# Fitting a minibinder to an OST-HTH/LOTUS domain

How can a binder grip a surface that mixes small and nonpolar side chains with amides and lysines? It must cover the nonpolar parts while finding partners for the polar groups it takes out of water. Such a site, on an OST-HTH/LOTUS domain-containing protein from Acetobacterium, was the target of this 83-residue minibinder.

Target sequence: MIRNITSEKNGSSQKDIQLKKELIQSFQLIVSENADPSGWANLGLVGSQIAQKHPTFKSKNYGYAKLRSLLEALNLFDIEVRKTANSKNPEALIRNKPQLKVKNAGL

Starting binder: QQQQDDDDDDDEFEDFIDGARSLINQIYKLTGSSDIYDELLKEFKEAIKEIKKNKKNRKELMYKFLQLFKKIYKKYIKKKKSQ

All structures and binding outcomes here were computed, and none was measured.

At the start, the binder's first helix lay against the target's Asn42, Gly44 and Leu45, and its third helix met Leu45, Gln49 and Gln52. Acidic residues near the binder's N-terminus paired with target lysines. Each trial mutated the running best and was compared with it.

## Trial 1: p.Asp11Glu and p.Asp15Asn

With p.Asp11Glu and p.Asp15Asn, the design was predicted to bind better and became the running best. In the binder's first helix, Asp11 had formed a salt bridge with target Lys66, whereas the longer Glu11 hydrogen-bonded to the backbone of target Leu67. Asn15 rested on target Gly44 as Asp15 had, but without a charge. Extra reach or a cheaper burial may have helped, though neither was tested alone.

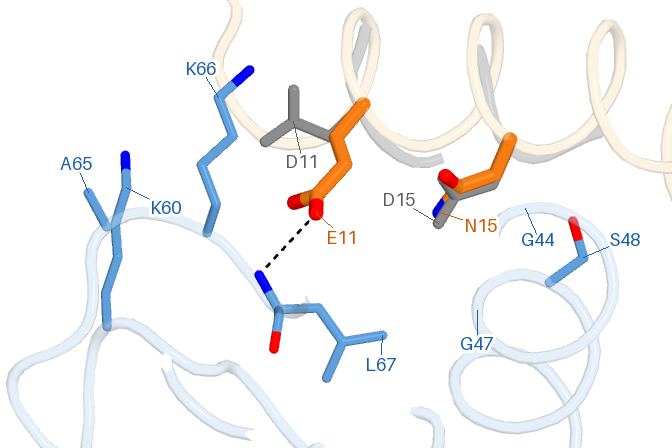
Close-up of p.Asp11Glu and p.Asp15Asn near target Gly44, Lys66 and Leu67, with old side chains gray, new ones orange and target residues blue. Throughout, dashed lines are the polar contacts of just the one model drawn; only those that persist from model to model count as bonds in the text.

## Trial 2: p.Asn15His and p.Gly19Ser

The pair p.Asn15His and p.Gly19Ser was predicted to bind far worse. No reliable complex emerged, so the new contacts were unknown. Binder Asn15 had lain on target Gly44, while Gly19, a turn further along, had grazed Asn42, Gly44 and Leu45. Where a helix approaches so closely, added bulk or an unpaired hydroxyl could be costly.

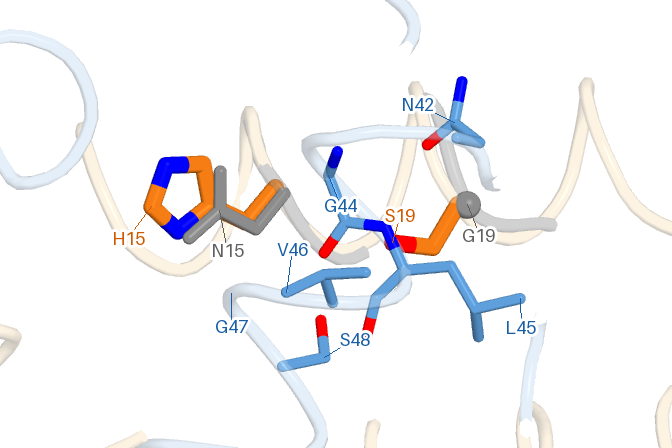
p.Asn15His and p.Gly19Ser laid onto the earlier pose, beside target Asn42, Gly44 and Leu45.

## Trial 3: p.Asp8Ser and p.Glu12Asp

Predicted binding was about the same after p.Asp8Ser and p.Glu12Asp, and neither was kept. The binder's loop residue Asp8 had packed and formed a salt bridge with target Lys58, which Ser8 only brushed. Position 12 skimmed target Ala51 with either acid. The salt bridge seemed dispensable, perhaps because water already stabilizes exposed charges well.

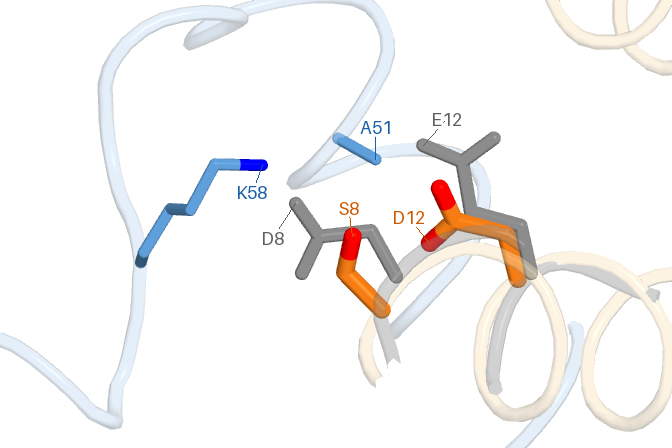
p.Asp8Ser and p.Glu12Asp with target Lys58 and Ala51.

## Trial 4: p.Asp7Met, p.Glu12Arg and p.Asn15His

Combining p.Asp7Met, p.Glu12Arg and p.Asn15His left the prediction essentially unchanged, so the running best stood. Binder Met7 gave up a salt bridge with target Lys60 for a glancing contact with Ala65, and Arg12 only brushed Ala51 and Pro55. His15 spread from target Gly44 onto Gly47 and Leu67. Since histidine fitted here, Ser19 became the likelier cause of the loss in trial 2.

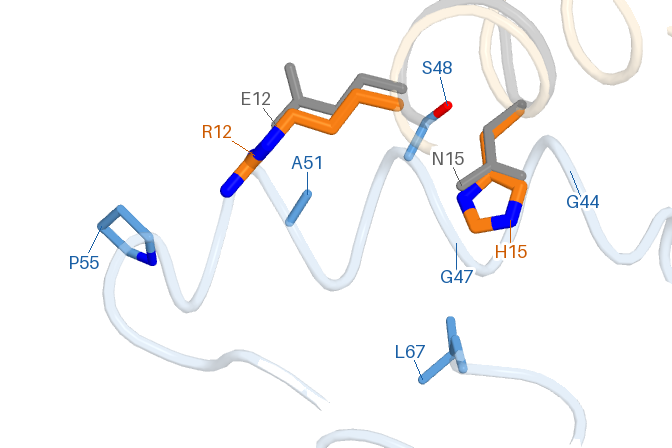
p.Asn15His and p.Glu12Arg near target Gly44, Gly47, Ala51, Pro55 and Leu67.

## Trial 5: p.Asp7Leu and p.Arg21Tyr

A variant carrying p.Asp7Leu and p.Arg21Tyr was predicted to bind about as well and was set aside. Binder Leu7 found no lasting partner, and the salt bridges from positions 7 and 8 to target Lys60 and Lys58 both disappeared. Tyr21 grazed target Ser87 where Arg21 had grazed Asn89. Again, the acidic loop appeared to contribute little.

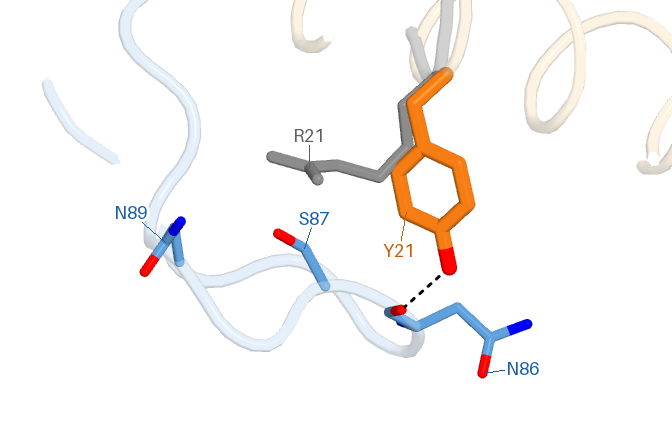
p.Arg21Tyr beside target Asn86, Ser87 and Asn89.

## Trial 6: p.Glu11Val and p.Lys70Pro

Together, p.Glu11Val and p.Lys70Pro gave far worse predicted binding, with no trustworthy placement on the target. Valine could not supply binder Glu11's side-chain hydrogen bond to target Leu67. Lys70, in the binder's third helix, had hydrogen-bonded to target Asn34 and Gln49 while lying across Leu45. Proline lacks that reach and also disrupts helices. Either mutation might have been enough.

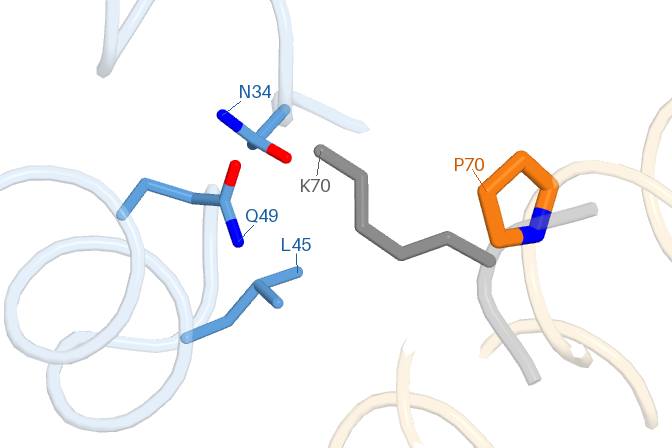
p.Lys70Pro laid onto the earlier pose, with target Asn34, Leu45 and Gln49.

## Trial 7: p.Glu43Met, p.Tyr63Phe and p.Lys79Ile

The mutations p.Glu43Met, p.Tyr63Phe and p.Lys79Ile made no appreciable difference to predicted binding and were not adopted. Binder positions 43 and 79 had no sustained target contact before or after. In the third helix, Phe63 sat against target Gln52 just as Tyr63 had, suggesting that this contact did not need the hydroxyl.

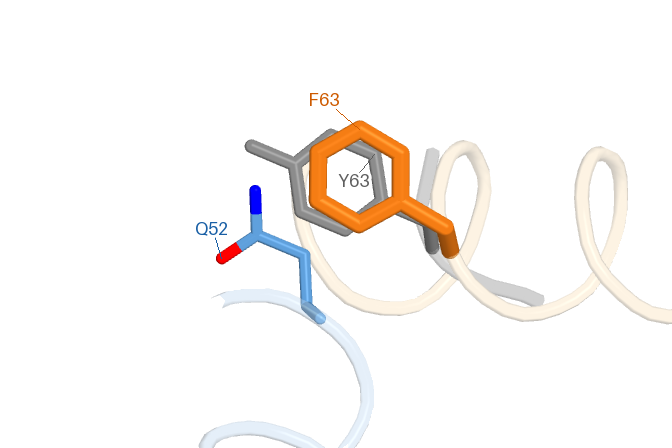
p.Tyr63Phe next to target Gln52.

## Trial 8: p.Asp7Glu and p.Phe16Gln

Far worse binding was predicted for p.Asp7Glu with p.Phe16Gln, and the complex could not be modelled with confidence. Glu7 retained the charge that had paired with target Lys60, making binder position 16 the stronger suspect. Yet Phe16 had only skimmed target Ser48, so its contacts did not explain the loss. Its ring may have supported the binder's own fold.

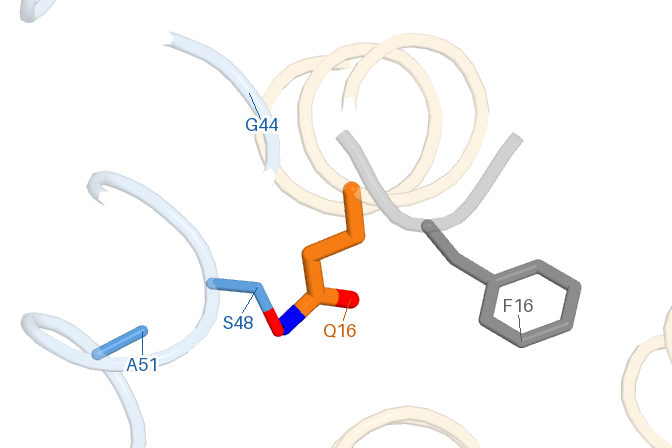
p.Phe16Gln near target Gly44, Ser48 and Ala51.

## Trial 9: p.Phe16Thr and p.Tyr63Asn

The design with p.Phe16Thr and p.Tyr63Asn was predicted to bind far worse. Binder Thr16 gained hydrogen bonding to target Ser48, and Asn63 still lay against Gln52, although Asp7 lost its salt bridge to Lys60. Two large aromatic side chains had become small polar ones. The new hydrogen bonding, which competes with water, probably could not repay the lost nonpolar bulk.

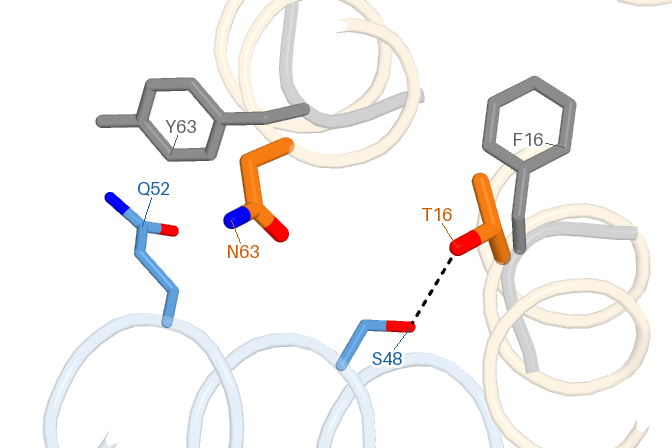
p.Phe16Thr and p.Tyr63Asn with target Ser48 and Gln52.

## Trial 10: p.Gln1Ser, p.Glu12Leu and p.Tyr63Phe

Introducing p.Gln1Ser, p.Glu12Leu and p.Tyr63Phe gave a design predicted to bind better, and all three passed into the running best. Binder position 1 stayed clear of the target. Leu12 lightly touched target Ser48 as well as Ala51, and Phe63 packed against Ala51 in addition to Gln52. Phe63 had brought no gain in trial 7, so the benefit may have come from Leu12, or from both residues giving Ala51 more nonpolar surroundings.

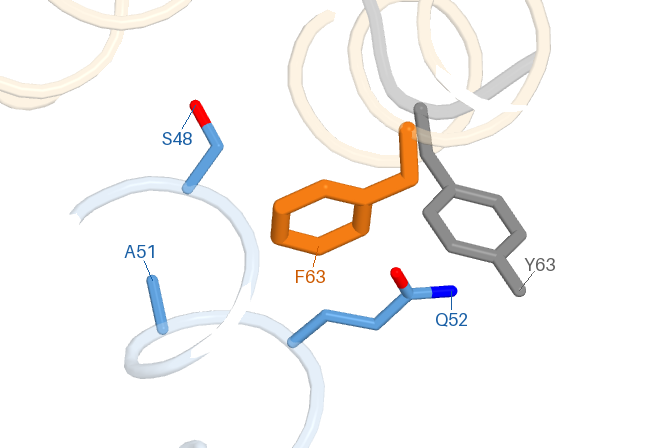
p.Tyr63Phe beside target Ser48, Ala51 and Gln52.

## Trial 11: p.Asp5Glu and p.Lys55Thr

The prediction held level with p.Asp5Glu and p.Lys55Thr, which were not retained. Both positions lay in binder loops, and neither old nor new side chains engaged the target consistently.

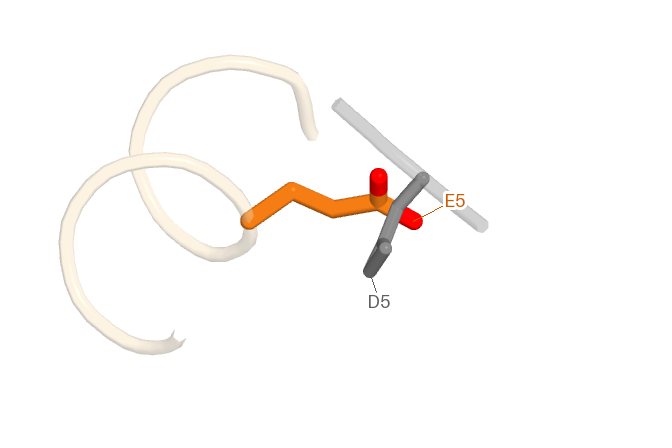
p.Asp5Glu with the old binder laid onto the new pose and no target residue near enough to draw.

## Trial 12: p.Asp7Glu and p.Gly19Ala

With p.Asp7Glu and p.Gly19Ala, predicted binding was much as before, and the running best stayed. Binder Asp7 had by now lost steady contact, and Glu7 restored the salt bridge to target Lys60. This tolerance of Glu7 further implicated Gln16 in trial 8. Ala19 pressed on target Leu45, but binder Leu23 lost its packing there, so one contact may simply have replaced another.

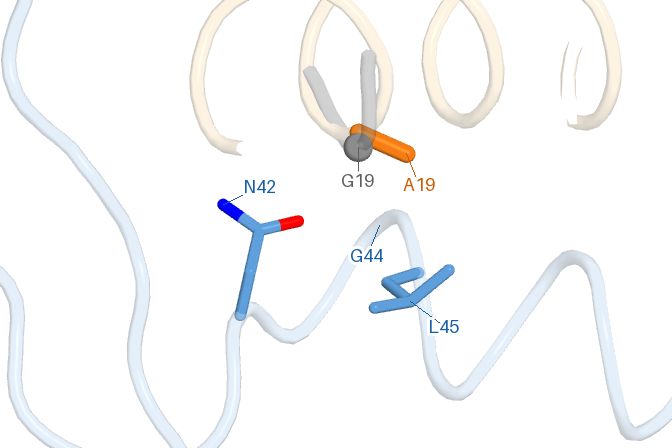
p.Gly19Ala facing target Asn42, Gly44 and Leu45.

## Trial 13: p.Asp5Glu and p.Gln26Leu

The variant with p.Asp5Glu and p.Gln26Leu was predicted to bind comparably and was not carried forward. Binder position 5 again stayed out of the interface. In the first helix, Leu26 packed against target Asp36, which Gln26 had merely grazed. A nonpolar side chain probably gains little by covering a charged one.

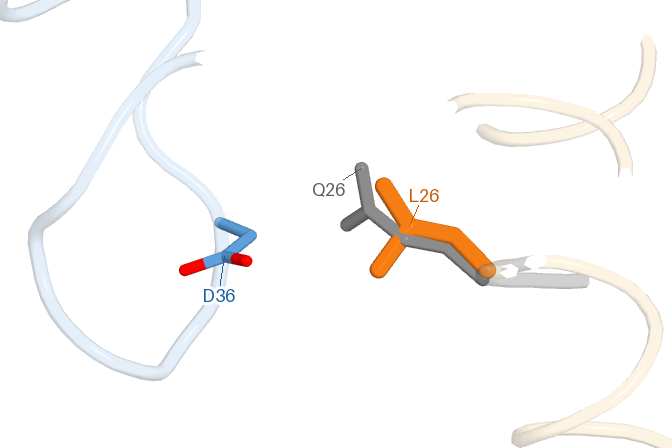
p.Gln26Leu beside target Asp36.

## Trial 14: p.Phe16His, p.Gly19Tyr and p.Ser22Asn

Predicted binding became far worse with p.Phe16His, p.Gly19Tyr and p.Ser22Asn, leaving no dependable pose. Binder Ser22 had packed on target Asn42 and hydrogen-bonded to Glu91, a fit that the longer asparagine might spoil. Tyr19 put a large ring where glycine had approached target Gly44 and Leu45, and position 16 again became more polar. The three effects could not be separated.

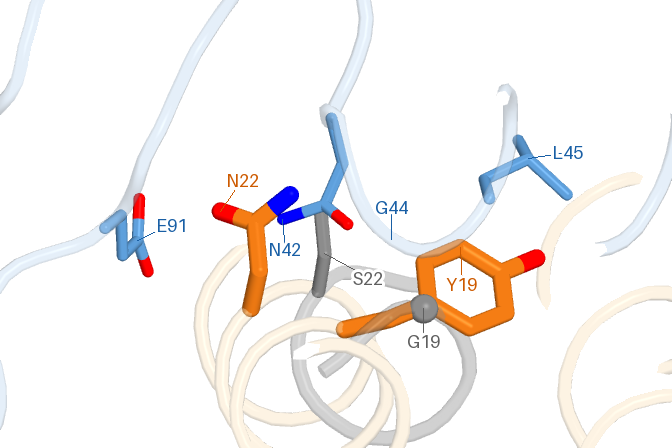
p.Gly19Tyr and p.Ser22Asn near target Asn42, Gly44, Leu45 and Glu91.

## Trial 15: p.Leu12Lys, p.Arg21Lys and p.Leu66Asn

The combination of p.Leu12Lys, p.Arg21Lys and p.Leu66Asn was predicted to bind far worse. Neither new lysine kept the light contacts of its predecessor. Binder Leu66 had packed on target Leu45, whereas Asn66 only brushed Ser48 and Gln52, and binder Lys70 lost its hydrogen bond to Gln49. Uncovering Leu45 plausibly weakened the third helix's hold, though losing Leu12 may have added to the cost.

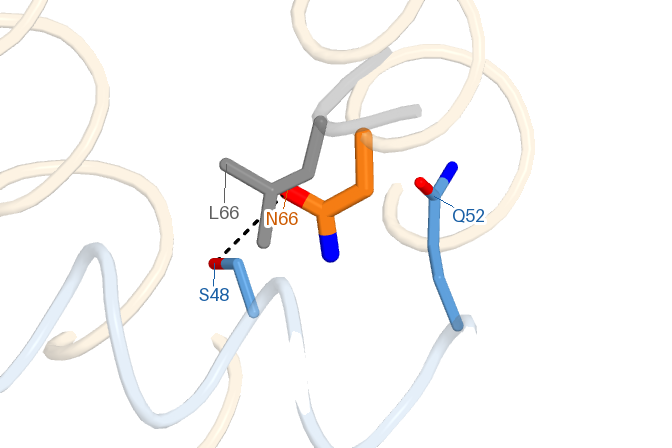
p.Leu66Asn near target Ser48 and Gln52, with the old binder laid onto the new pose.

## Trial 16: p.Glu11Trp and p.Gln26His

For p.Glu11Trp with p.Gln26His, the prediction was far worse binding and an unresolved pose. Tryptophan replaced the binder carboxylate that had hydrogen-bonded to target Leu67 with a bulky ring. Binder position 26 had only grazed target Asp36 and had tolerated leucine, so Trp11 seemed the likelier cause.

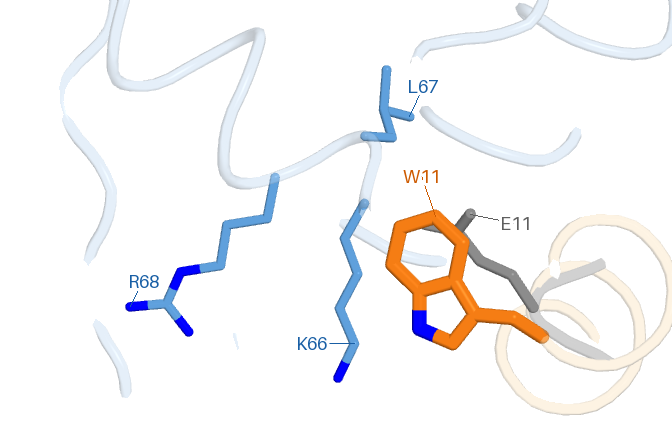
p.Glu11Trp laid onto the earlier pose, beside target Lys66, Leu67 and Arg68.

## The final design

The best design was that of trial 10, carrying p.Gln1Ser, p.Asp11Glu, p.Glu12Leu, p.Asp15Asn and p.Tyr63Phe. It was predicted to bind far better than the start, with a confidently modelled interface.

Final binder: SQQQDDDDDDELFENFIDGARSLINQIYKLTGSSDIYDELLKEFKEAIKEIKKNKKNRKELMFKFLQLFKKIYKKYIKKKKSQ

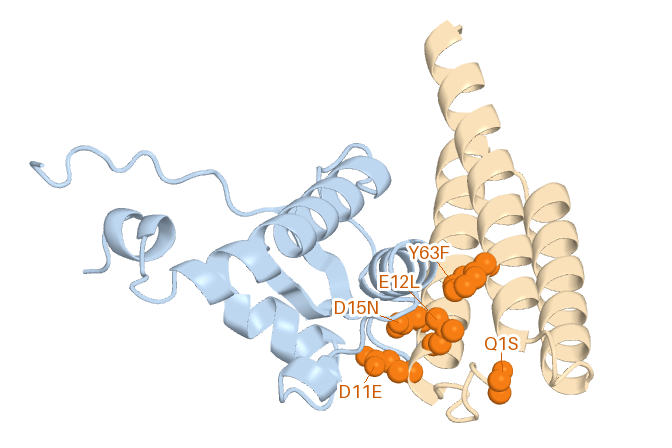
The whole final complex, with the target pale blue, the binder pale orange and side chains that differ from the start as orange spheres.

## What this target wants from a binder

Because mutations came in groups, the preferences at single positions were inferences. The predictions favored nonpolar cover for target Leu45, supplied by binder Leu23 and Leu66, and for target Ala51, supplied by Phe63 with Leu12 nearby. Binder Ile77 added packing on target Pro37.

Around this patch, they favored well-placed polar groups on the binder: Glu11 reaching the backbone of target Leu67, Ser22 meeting Glu91, and Lys70 meeting Asn34 and Gln49. Near target Gly44, they accepted asparagine or histidine at binder position 15, and glycine or alanine at 19. Salt bridges from the acidic N-terminal loop appeared optional.

The changes to avoid, each seen in a design with much weaker predicted binding, were polar replacements for binder Phe16 or Leu66, asparagine at 22 or 63, serine or tyrosine at 19, valine or tryptophan at 11, and proline at 70.